# A nanobody against a bAvd-like domain-containing protein

## The covered surface

The binder covered a mostly helical surface of the target, a bAvd-like domain-containing protein, where aromatic and aliphatic side chains lay among charged ones. All statements about binding here derive from computed structures, and nothing was measured.

Target sequence: MEDLKIRRKCEEMIAYGYVALRQFPKFERHVLAAEIRGSMWGVLRLIVVCNKRYHKKTTMQDLDAELDLLRSQVRTAFALQYIDLKKYETWSRHIDEIGRMIGGWFKSLSRGAGDA

Starting nanobody (VHH): QVQLVEYGGGSVQAGGYLRLSCVASGSLSDFLFIGWYRQAPGKERELVASIFEGTLLQYADSVKGRFTISRDNAKNTVYLQMNSLKPEDTAVYYCAAFLKKDSNRIYWGQGTQVTVSS

Predicted structure:
Amino acid sequence: MEDLKIRRKCEEMIAYGYVALRQFPKFERHVLAAEIRGSMWGVLRLIVVCNKRYHKKTTMQDLDAELDLLRSQVRTAFALQYIDLKKYETWSRHIDEIGRMIGGWFKSLSRGAGDA
Amino acid sequence: QVQLVEYGGGSVQAGGYLRLSCVASGSLSDFLFIGWYRQAPGKERELVASIFEGTLLQYADSVKGRFTISRDNAKNTVYLQMNSLKPEDTAVYYCAAFLKKDSNRIYWGQGTQVTVSS
């Protein structure tokens, strides 16, 4: 249930990211824009992998790192003025929401392990 | 923790000039980005001028040729020289910055009012 909700929110973030990426200069199409697309899909991939694995801790750490990479890339896109302030804030809210949900997911797994 | 404090706002006649200062609580070399935004009544906050990585200067089209961003690293201060001011430049001007090592946070100053009368 929580993994499905996180996956749905990640898909919503990716859809927003594609809208924002359309504004990037053509010379970034295969550079920063491509890297950001890769990072967004990487977050979704890691959510799916984390749900399928028995031992989730390493995959959760990779997921947290991938989300931080995405944050840094979006921040850099804003600093280079490829996206405006409103798009930066909206995209960042999507990313932060996913981060909070991942944190809750990890805590729920830890409580289950602690019950033994 | 970064504090940004703006100075130099005020009222001027069209065609006049002002210089804004943004004093940072830390070294300017710590910033990925530092610059100026403005917000006119009923409008969204917009970029005016910025410095990326201490070297790349960017300007809004509406201010190119009239405004100059510069810095004094010894004083941890970024300046906006505003020449040939127009009534359309009337806004609250905000200093904004990102740190190189902060993944998530834009730091904002309190804003300073610039009013340009006809």

Residues are numbered sequentially along each chain, without an antibody numbering scheme. Replacements were always in the binder, and each mutant was built on the working design, meaning the best one up to that point.

## CDR3 and CDR1 along the target helices

The first mutant was F33R/S103G/N104D. In CDR1, F33 had rested on target A79, while S103 and N104 in CDR3 had only grazed target R71 and R75, with N104 also near target Y88 and D96. In this mutant, the predicted interaction with the target was weakened, and the starting design was kept. No reliable pose emerged. An arginine near a nonpolar patch or an aspartate near target D96 could have been unfavorable, but the three effects could not be separated.

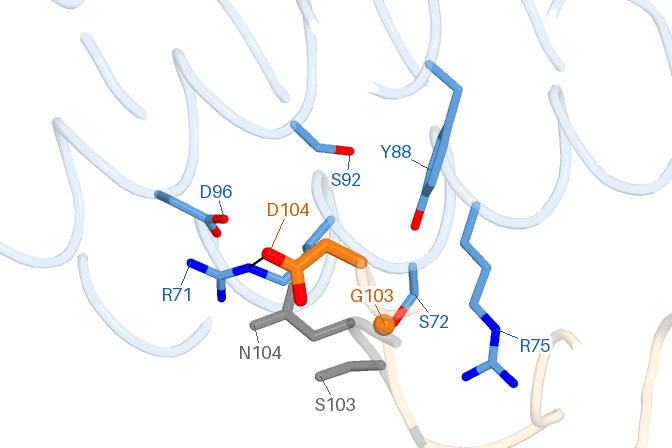
N104D and S103G near target R71, R75, Y88 and D96, with old side chains in gray, new ones in orange and target residues in blue. Throughout, dashed lines are the polar contacts of just the one model drawn; the discussion ignores those that don't recur across predictions.

D102G removed a CDR3 side chain from a residue whose backbone had hydrogen-bonded to target R75. With D102G, predicted binding came out stronger than for the starting design, and the mutant became the working design. G102 kept that bond. Binder N104 now lay against target R75 and hydrogen-bonded to it and to the backbone of target R71, although binder F98 lost touch with target Y88. Glycine's flexibility probably let the loop settle closer.

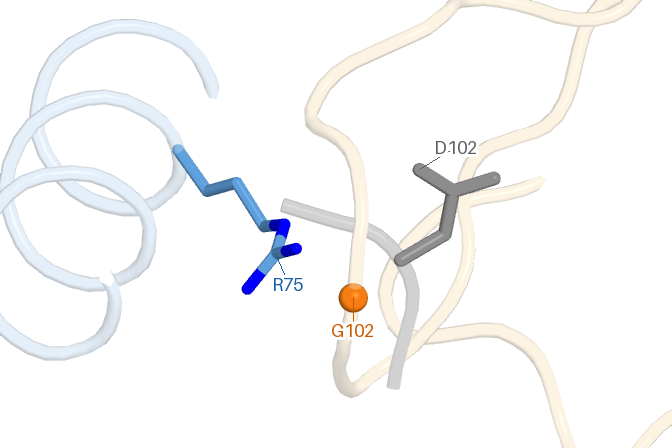
D102G beside target R75, with the old binder laid onto the new pose.

I106L changed the branching of a CDR3 side chain that had sat against target F78 and Y88. The binder bearing I106L was predicted to stick about as well as the working design, which was retained. L106 touched only F78, while binder F98 regained target Y88, so one nonpolar contact apparently made up for another.

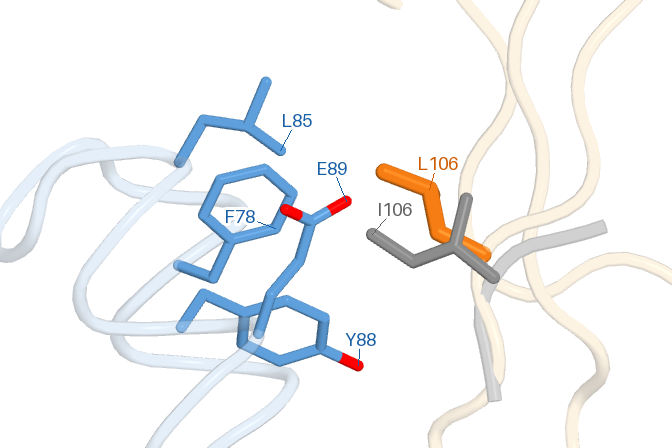
I106L with target F78, L85, Y88 and E89.

Next came F33Y/K101R/N104L. By then F33 had no stable contact and K101 only brushed target R75, whereas N104 lay against target R71, R75 and Y88 and hydrogen-bonded to those three and S92. In terms of predicted binding, the mutant was an improvement, and all three replacements were carried forward. Y33 rested on target A79, and the R101 backbone bonded to target R75. L104 nestled among target R71, R75, S92 and I95, with backbone hydrogen bonds to Y88 and D96. Leucine may have suited a site lined by isoleucine and the aliphatic stems of arginines, though this mutant alone could not show that.

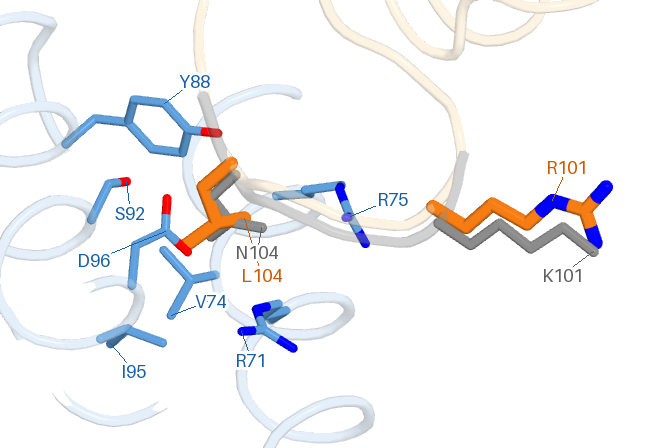
N104L and K101R with target R71, V74, R75, Y88, S92, I95 and D96.

R101H replaced the arginine whose backbone had bonded to target R75. Predicted binding strength seemed level with the working design, so R101 stayed. H101 made only marginal contact with R75, suggesting that neither this side chain nor that particular bond mattered much.

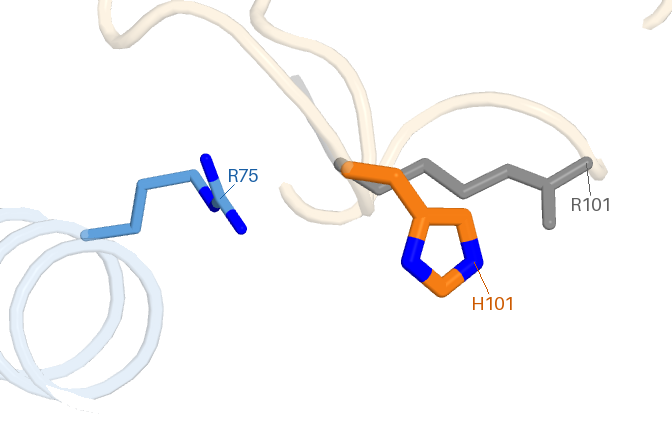
R101H beside target R75.

## Binder positions 103 and 104

In Q58L/S103T/L104I, the CDR2 residue Q58 had hydrogen-bonded to the backbone of target A79, S103 had bonded to target D96, and L104 had filled the site between target R71, R75, S92 and I95. The modelled interaction was weakened in this mutant, and it was dropped. It could not be placed on the target with confidence. Leucine at 58 could not offer a side-chain hydrogen bond, and isoleucine might have fitted poorly at 104, but neither was tested alone.

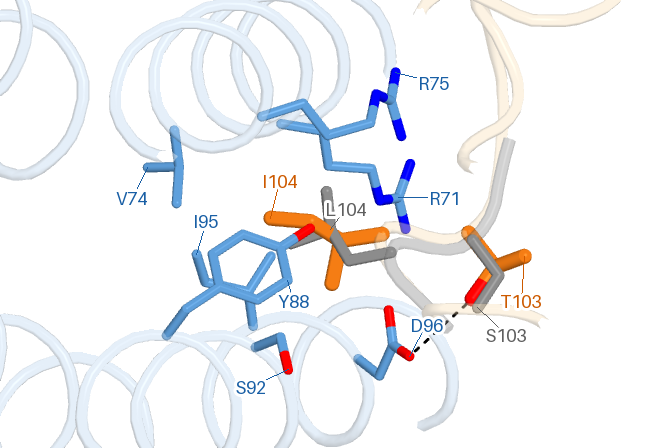
L104I and S103T near target R71, R75, S92, I95 and D96.

S103H/L104V again altered the serine bonded to target D96 and the leucine lying against target I95 and its neighbors. With this pair, computed binding came out far weaker than for the working design, which stayed in place. No dependable pose was found. Valine is shorter than leucine and branches next to the backbone, so it may have underfilled the site, while histidine may have been too bulky beside D96.

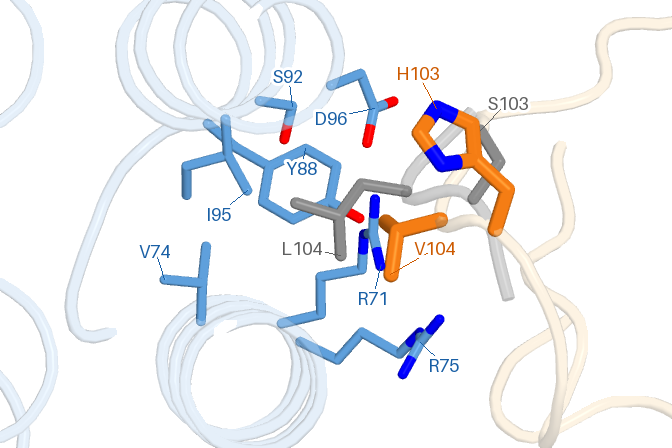
L104V and S103H near target R75, S92, I95 and D96, with the mutant laid onto the earlier design's pose.

S103T on its own added a methyl group to the residue bonded to target D96. The binder bearing it was expected to hold the target as well as the working design, and it was not adopted. T103 kept the D96 bond, consistent with its retained hydroxyl, and added a backbone bond to target R75. This made threonine an unlikely sole cause of the loss with Q58L/S103T/L104I.

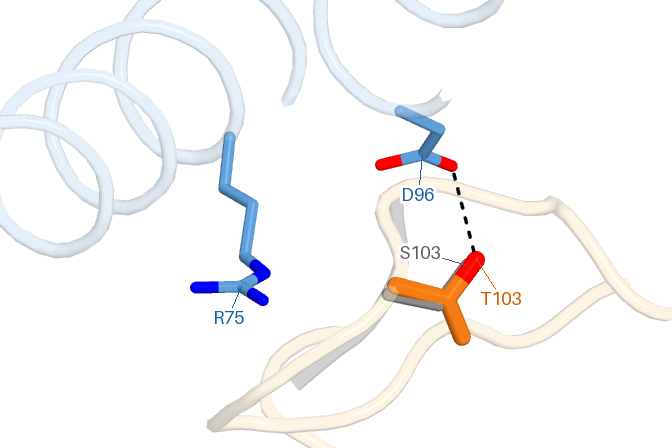
S103T with target R75 and D96.

L104N restored the original asparagine in place of the leucine that had touched target R71, R75, S92 and I95. For predicted binding, this was a step backward, and L104 was kept. N104 hydrogen-bonded to target R71, R75, Y88 and S92, and binder Y33 gained contact with target F78, but the packing on target I95 and the backbone bond to D96 disappeared. The extra polar bonds probably did not repay the cost of stripping water from an amide and losing leucine's nonpolar surface.

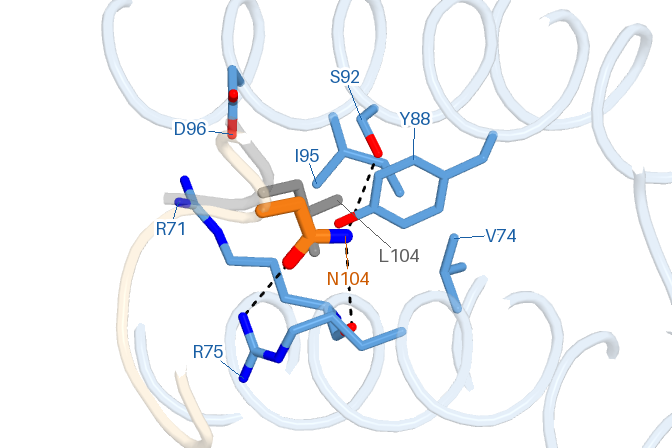
L104N with target R71, R75, Y88, S92, I95 and D96.

## The patch around target F78 and Y88

F98R put a positive charge where a CDR3 phenyl ring had lain against target R75 and F78. The mutant's computed binding strength seemed far lower than that of the working design, and it was discarded. Its pose was too uncertain to assign contacts. The likely reason was lost aromatic packing, perhaps compounded by repulsion from target R75.

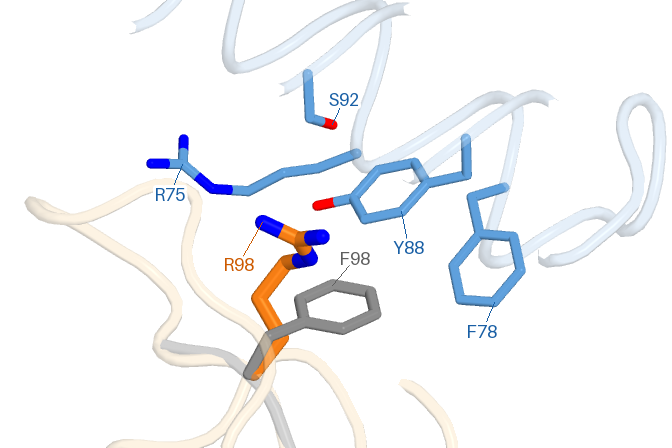
F98R near target R75, F78, Y88 and S92, with the mutant laid onto the earlier design's pose.

I106L was tried again, now in a binder carrying F33Y/K101R/N104L, where I106 still touched target F78 and Y88. In this mutant, the predicted interaction was strengthened, and it became the working design. As before, L106 touched only F78 and binder F98 picked up Y88. This time binder Y33 also reached target F78 and binder L104 reached target V74, though the salt bridge from framework E44 to target K86 was lost. The value of leucine at 106 thus appeared to depend on the side chains around it.

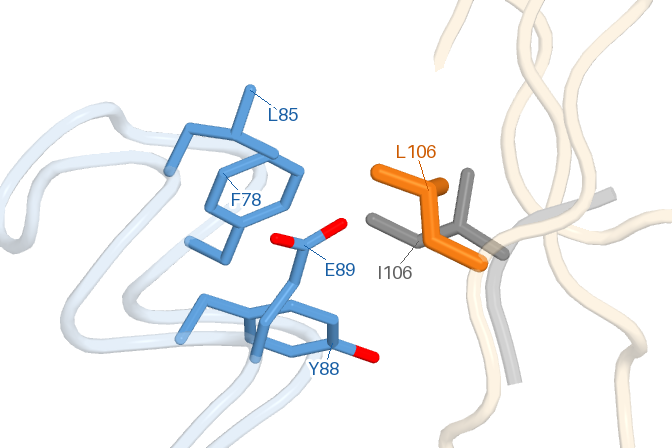
I106L in the binder carrying F33Y/K101R/N104L, with target F78, L85, Y88 and E89.

Q58Y/F98S/L106F changed three contact residues. Q58 had bonded to the backbone of target A79 and leaned on Q81, F98 had covered target R75, F78 and Y88, and L106 had touched F78. With these replacements, predicted binding came out much weaker, and none was kept. No trustworthy pose was obtained. Losing the ring at 98 was a plausible cause, given F98R, but the larger rings at 58 and 106 might also have crowded the interface.

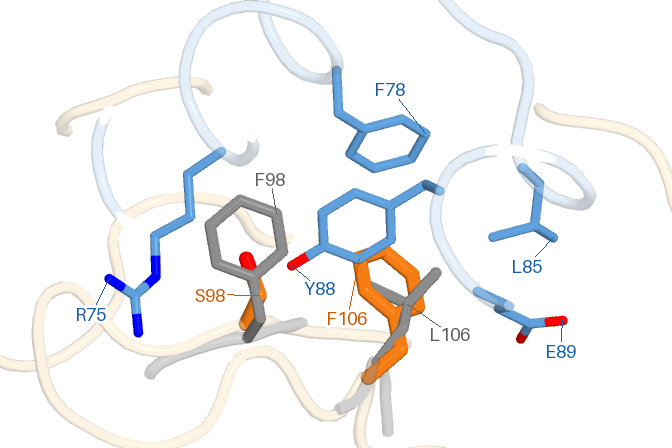
L106F and F98S with target R75, F78, L85, Y88 and E89.

## The CDR loops around target R75 and A79

L32N/K100R combined a CDR1 replacement with one in CDR3. L32 had rested against target R75, which K100 had only skimmed. The binder bearing both was predicted to stick far better than the working design and took its place. N32 made little contact with R75, while the backbones of binder R100 and R101 both gained hydrogen bonds to it. The loop may have wrapped R75 more closely, but the contacts did not fully explain so large a gain or show which replacement produced it.

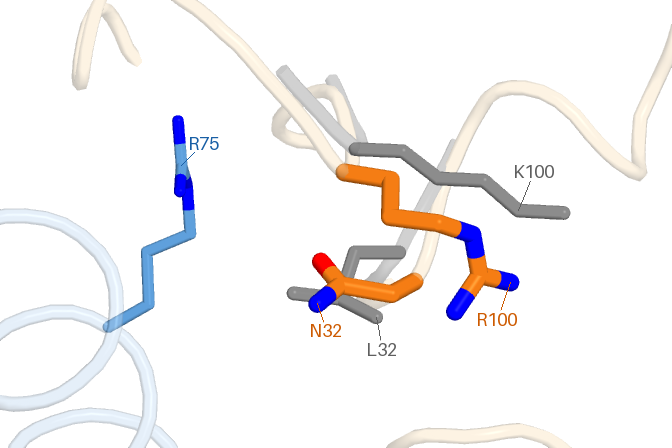
K100R and L32N beside target R75.

In Q58N/S103T/R105Q, Q58 had been lying against target Q81, S103 had bonded to target R75 and D96, and R105 had been at the fringe of D96. In terms of modelled binding, the mutant improved on the working design and replaced it. N58 still touched target Q81 and hydrogen-bonded both to it and to the backbone of A79, while framework L47 lost its contact with Q81. T103 and Q105 behaved like their predecessors. The shorter amide at 58 may have been better positioned, although it was not tested alone.

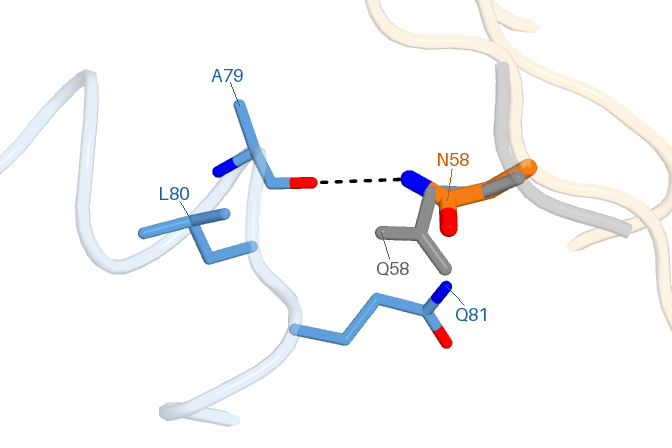
Q58N with target A79, L80 and Q81.

Y33W/L57I/T103S followed. Y33 had covered target F78 and A79, L57 in CDR2 had no lasting contact, and T103 had bonded to target R75 and D96. Predicted binding strength seemed unchanged, so the working design stood. W33 covered the same two residues, I57 made no stable contact, and S103 kept the D96 bond but not the one to R75. Framework W108 lost a hydrogen bond to target E89. The ring at 33 and the hydroxyl at 103 had apparently preserved what mattered.

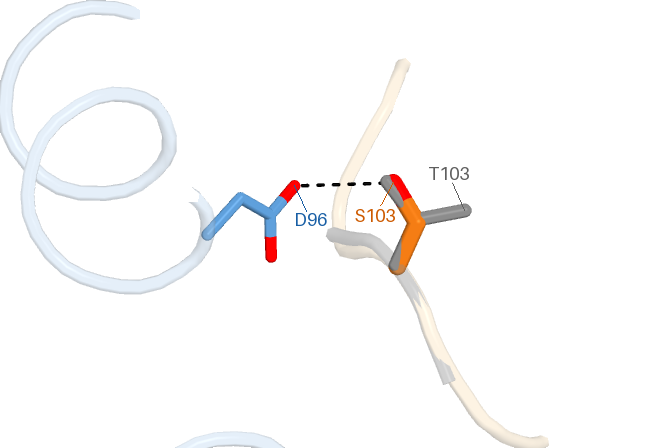
T103S beside target D96.

Y33P exchanged the aromatic ring on target F78 and A79 for proline. In this mutant, the computed interaction was greatly weakened, and Y33 was retained. P33 reached only A79. Binder L104 gained packing on target Y88 but lost V74, and the bonds from binder G102 to target R71 and from binder W108 to target E89 vanished. Proline probably left F78 less covered and may have distorted the backbone, shifting the wider interface.

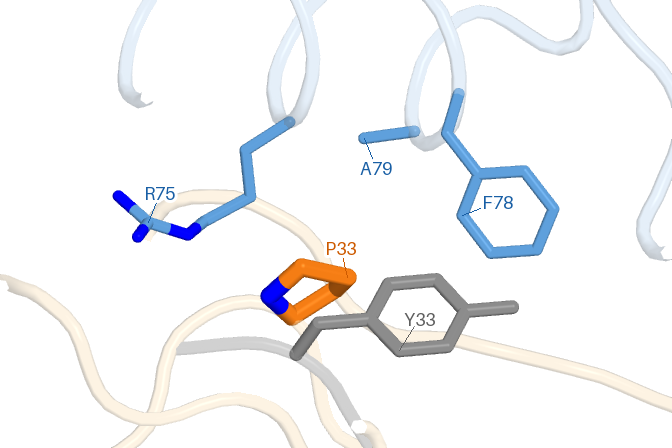
Y33P with target R75, F78 and A79.

In Y33A/R101Q/G102E, Y33 had again been covering target F78 and A79, R101 had been only loosely near target R75, and the G102 backbone had bonded to target R71 and R75. With these replacements, predicted binding came out far weaker, and the mutant was set aside. A33 hardly reached A79, and E102 pressed against target D68, bringing two negative charges together. The Q101 backbone bonded to R75, but binder R100 lost its bond there, and binder T103 and L104 lost theirs to target D96. Framework Y37, E44 and R45 gained contacts with target F78, K86 and L85, respectively. The missing ring and the charge repulsion were both plausible causes.

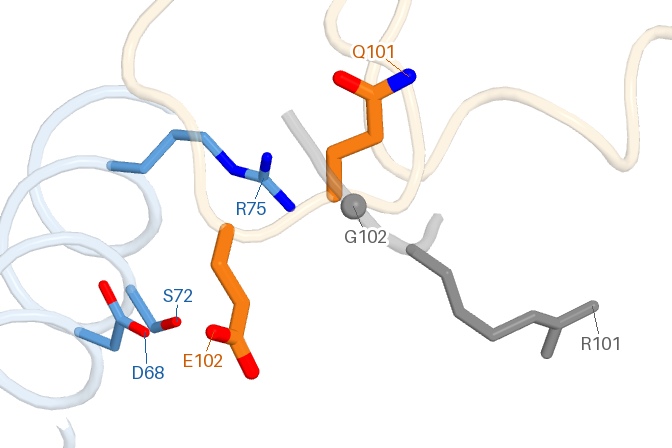
G102E and R101Q near target D68, S72 and R75, with the old binder laid onto the new pose.

## The interface as a whole

The best design carried L32N/F33Y/Q58N/K100R/K101R/D102G/S103T/N104L/R105Q/I106L. Its modelled interface was confident, and it was predicted to bind far better than the starting nanobody.

Final sequence: QVQLVEYGGGSVQAGGYLRLSCVASGSLSDFNYIGWYRQAPGKERELVASIFEGTLLNYADSVKGRFTISRDNAKNTVYLQMNSLKPEDTAVYYCAAFLRRGTLQLYWGQGTQVTVSS

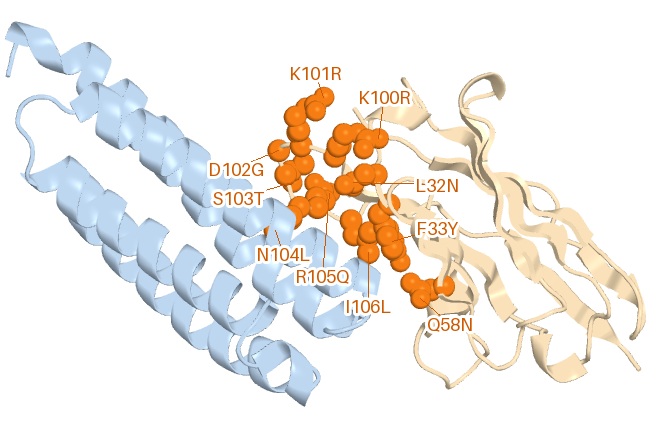
The whole final complex, with the target in pale blue, the binder in pale orange and side chains that differ from the start as orange spheres.

The predictions favored nonpolar cover for target F78, A79 and Y88, supplied by phenylalanine at binder position 98 and tyrosine or tryptophan at 33, with leucine at 106 helping in the later background. Binder F52, L56 and W108 extended this cover over target A79, L80 and L85, but were never varied.

Around target R71 and R75, the predictions favored backbone hydrogen bonds from CDR3, with glycine at 102, serine or threonine at 103 to bond to target D96, and leucine at 104 against target V74 and I95. An amide at 58 suited target A79 and Q81. N32 and R100 were favored as a pair, whereas position 101 appeared tolerant.

The replacements to avoid, on these predictions, were arginine at 98, proline at 33, asparagine at 104 and an acidic residue at 102. Serine at 98, alanine or arginine at 33, leucine or tyrosine at 58, and valine, isoleucine or aspartate at 104 were also suspect, though each appeared only alongside other replacements.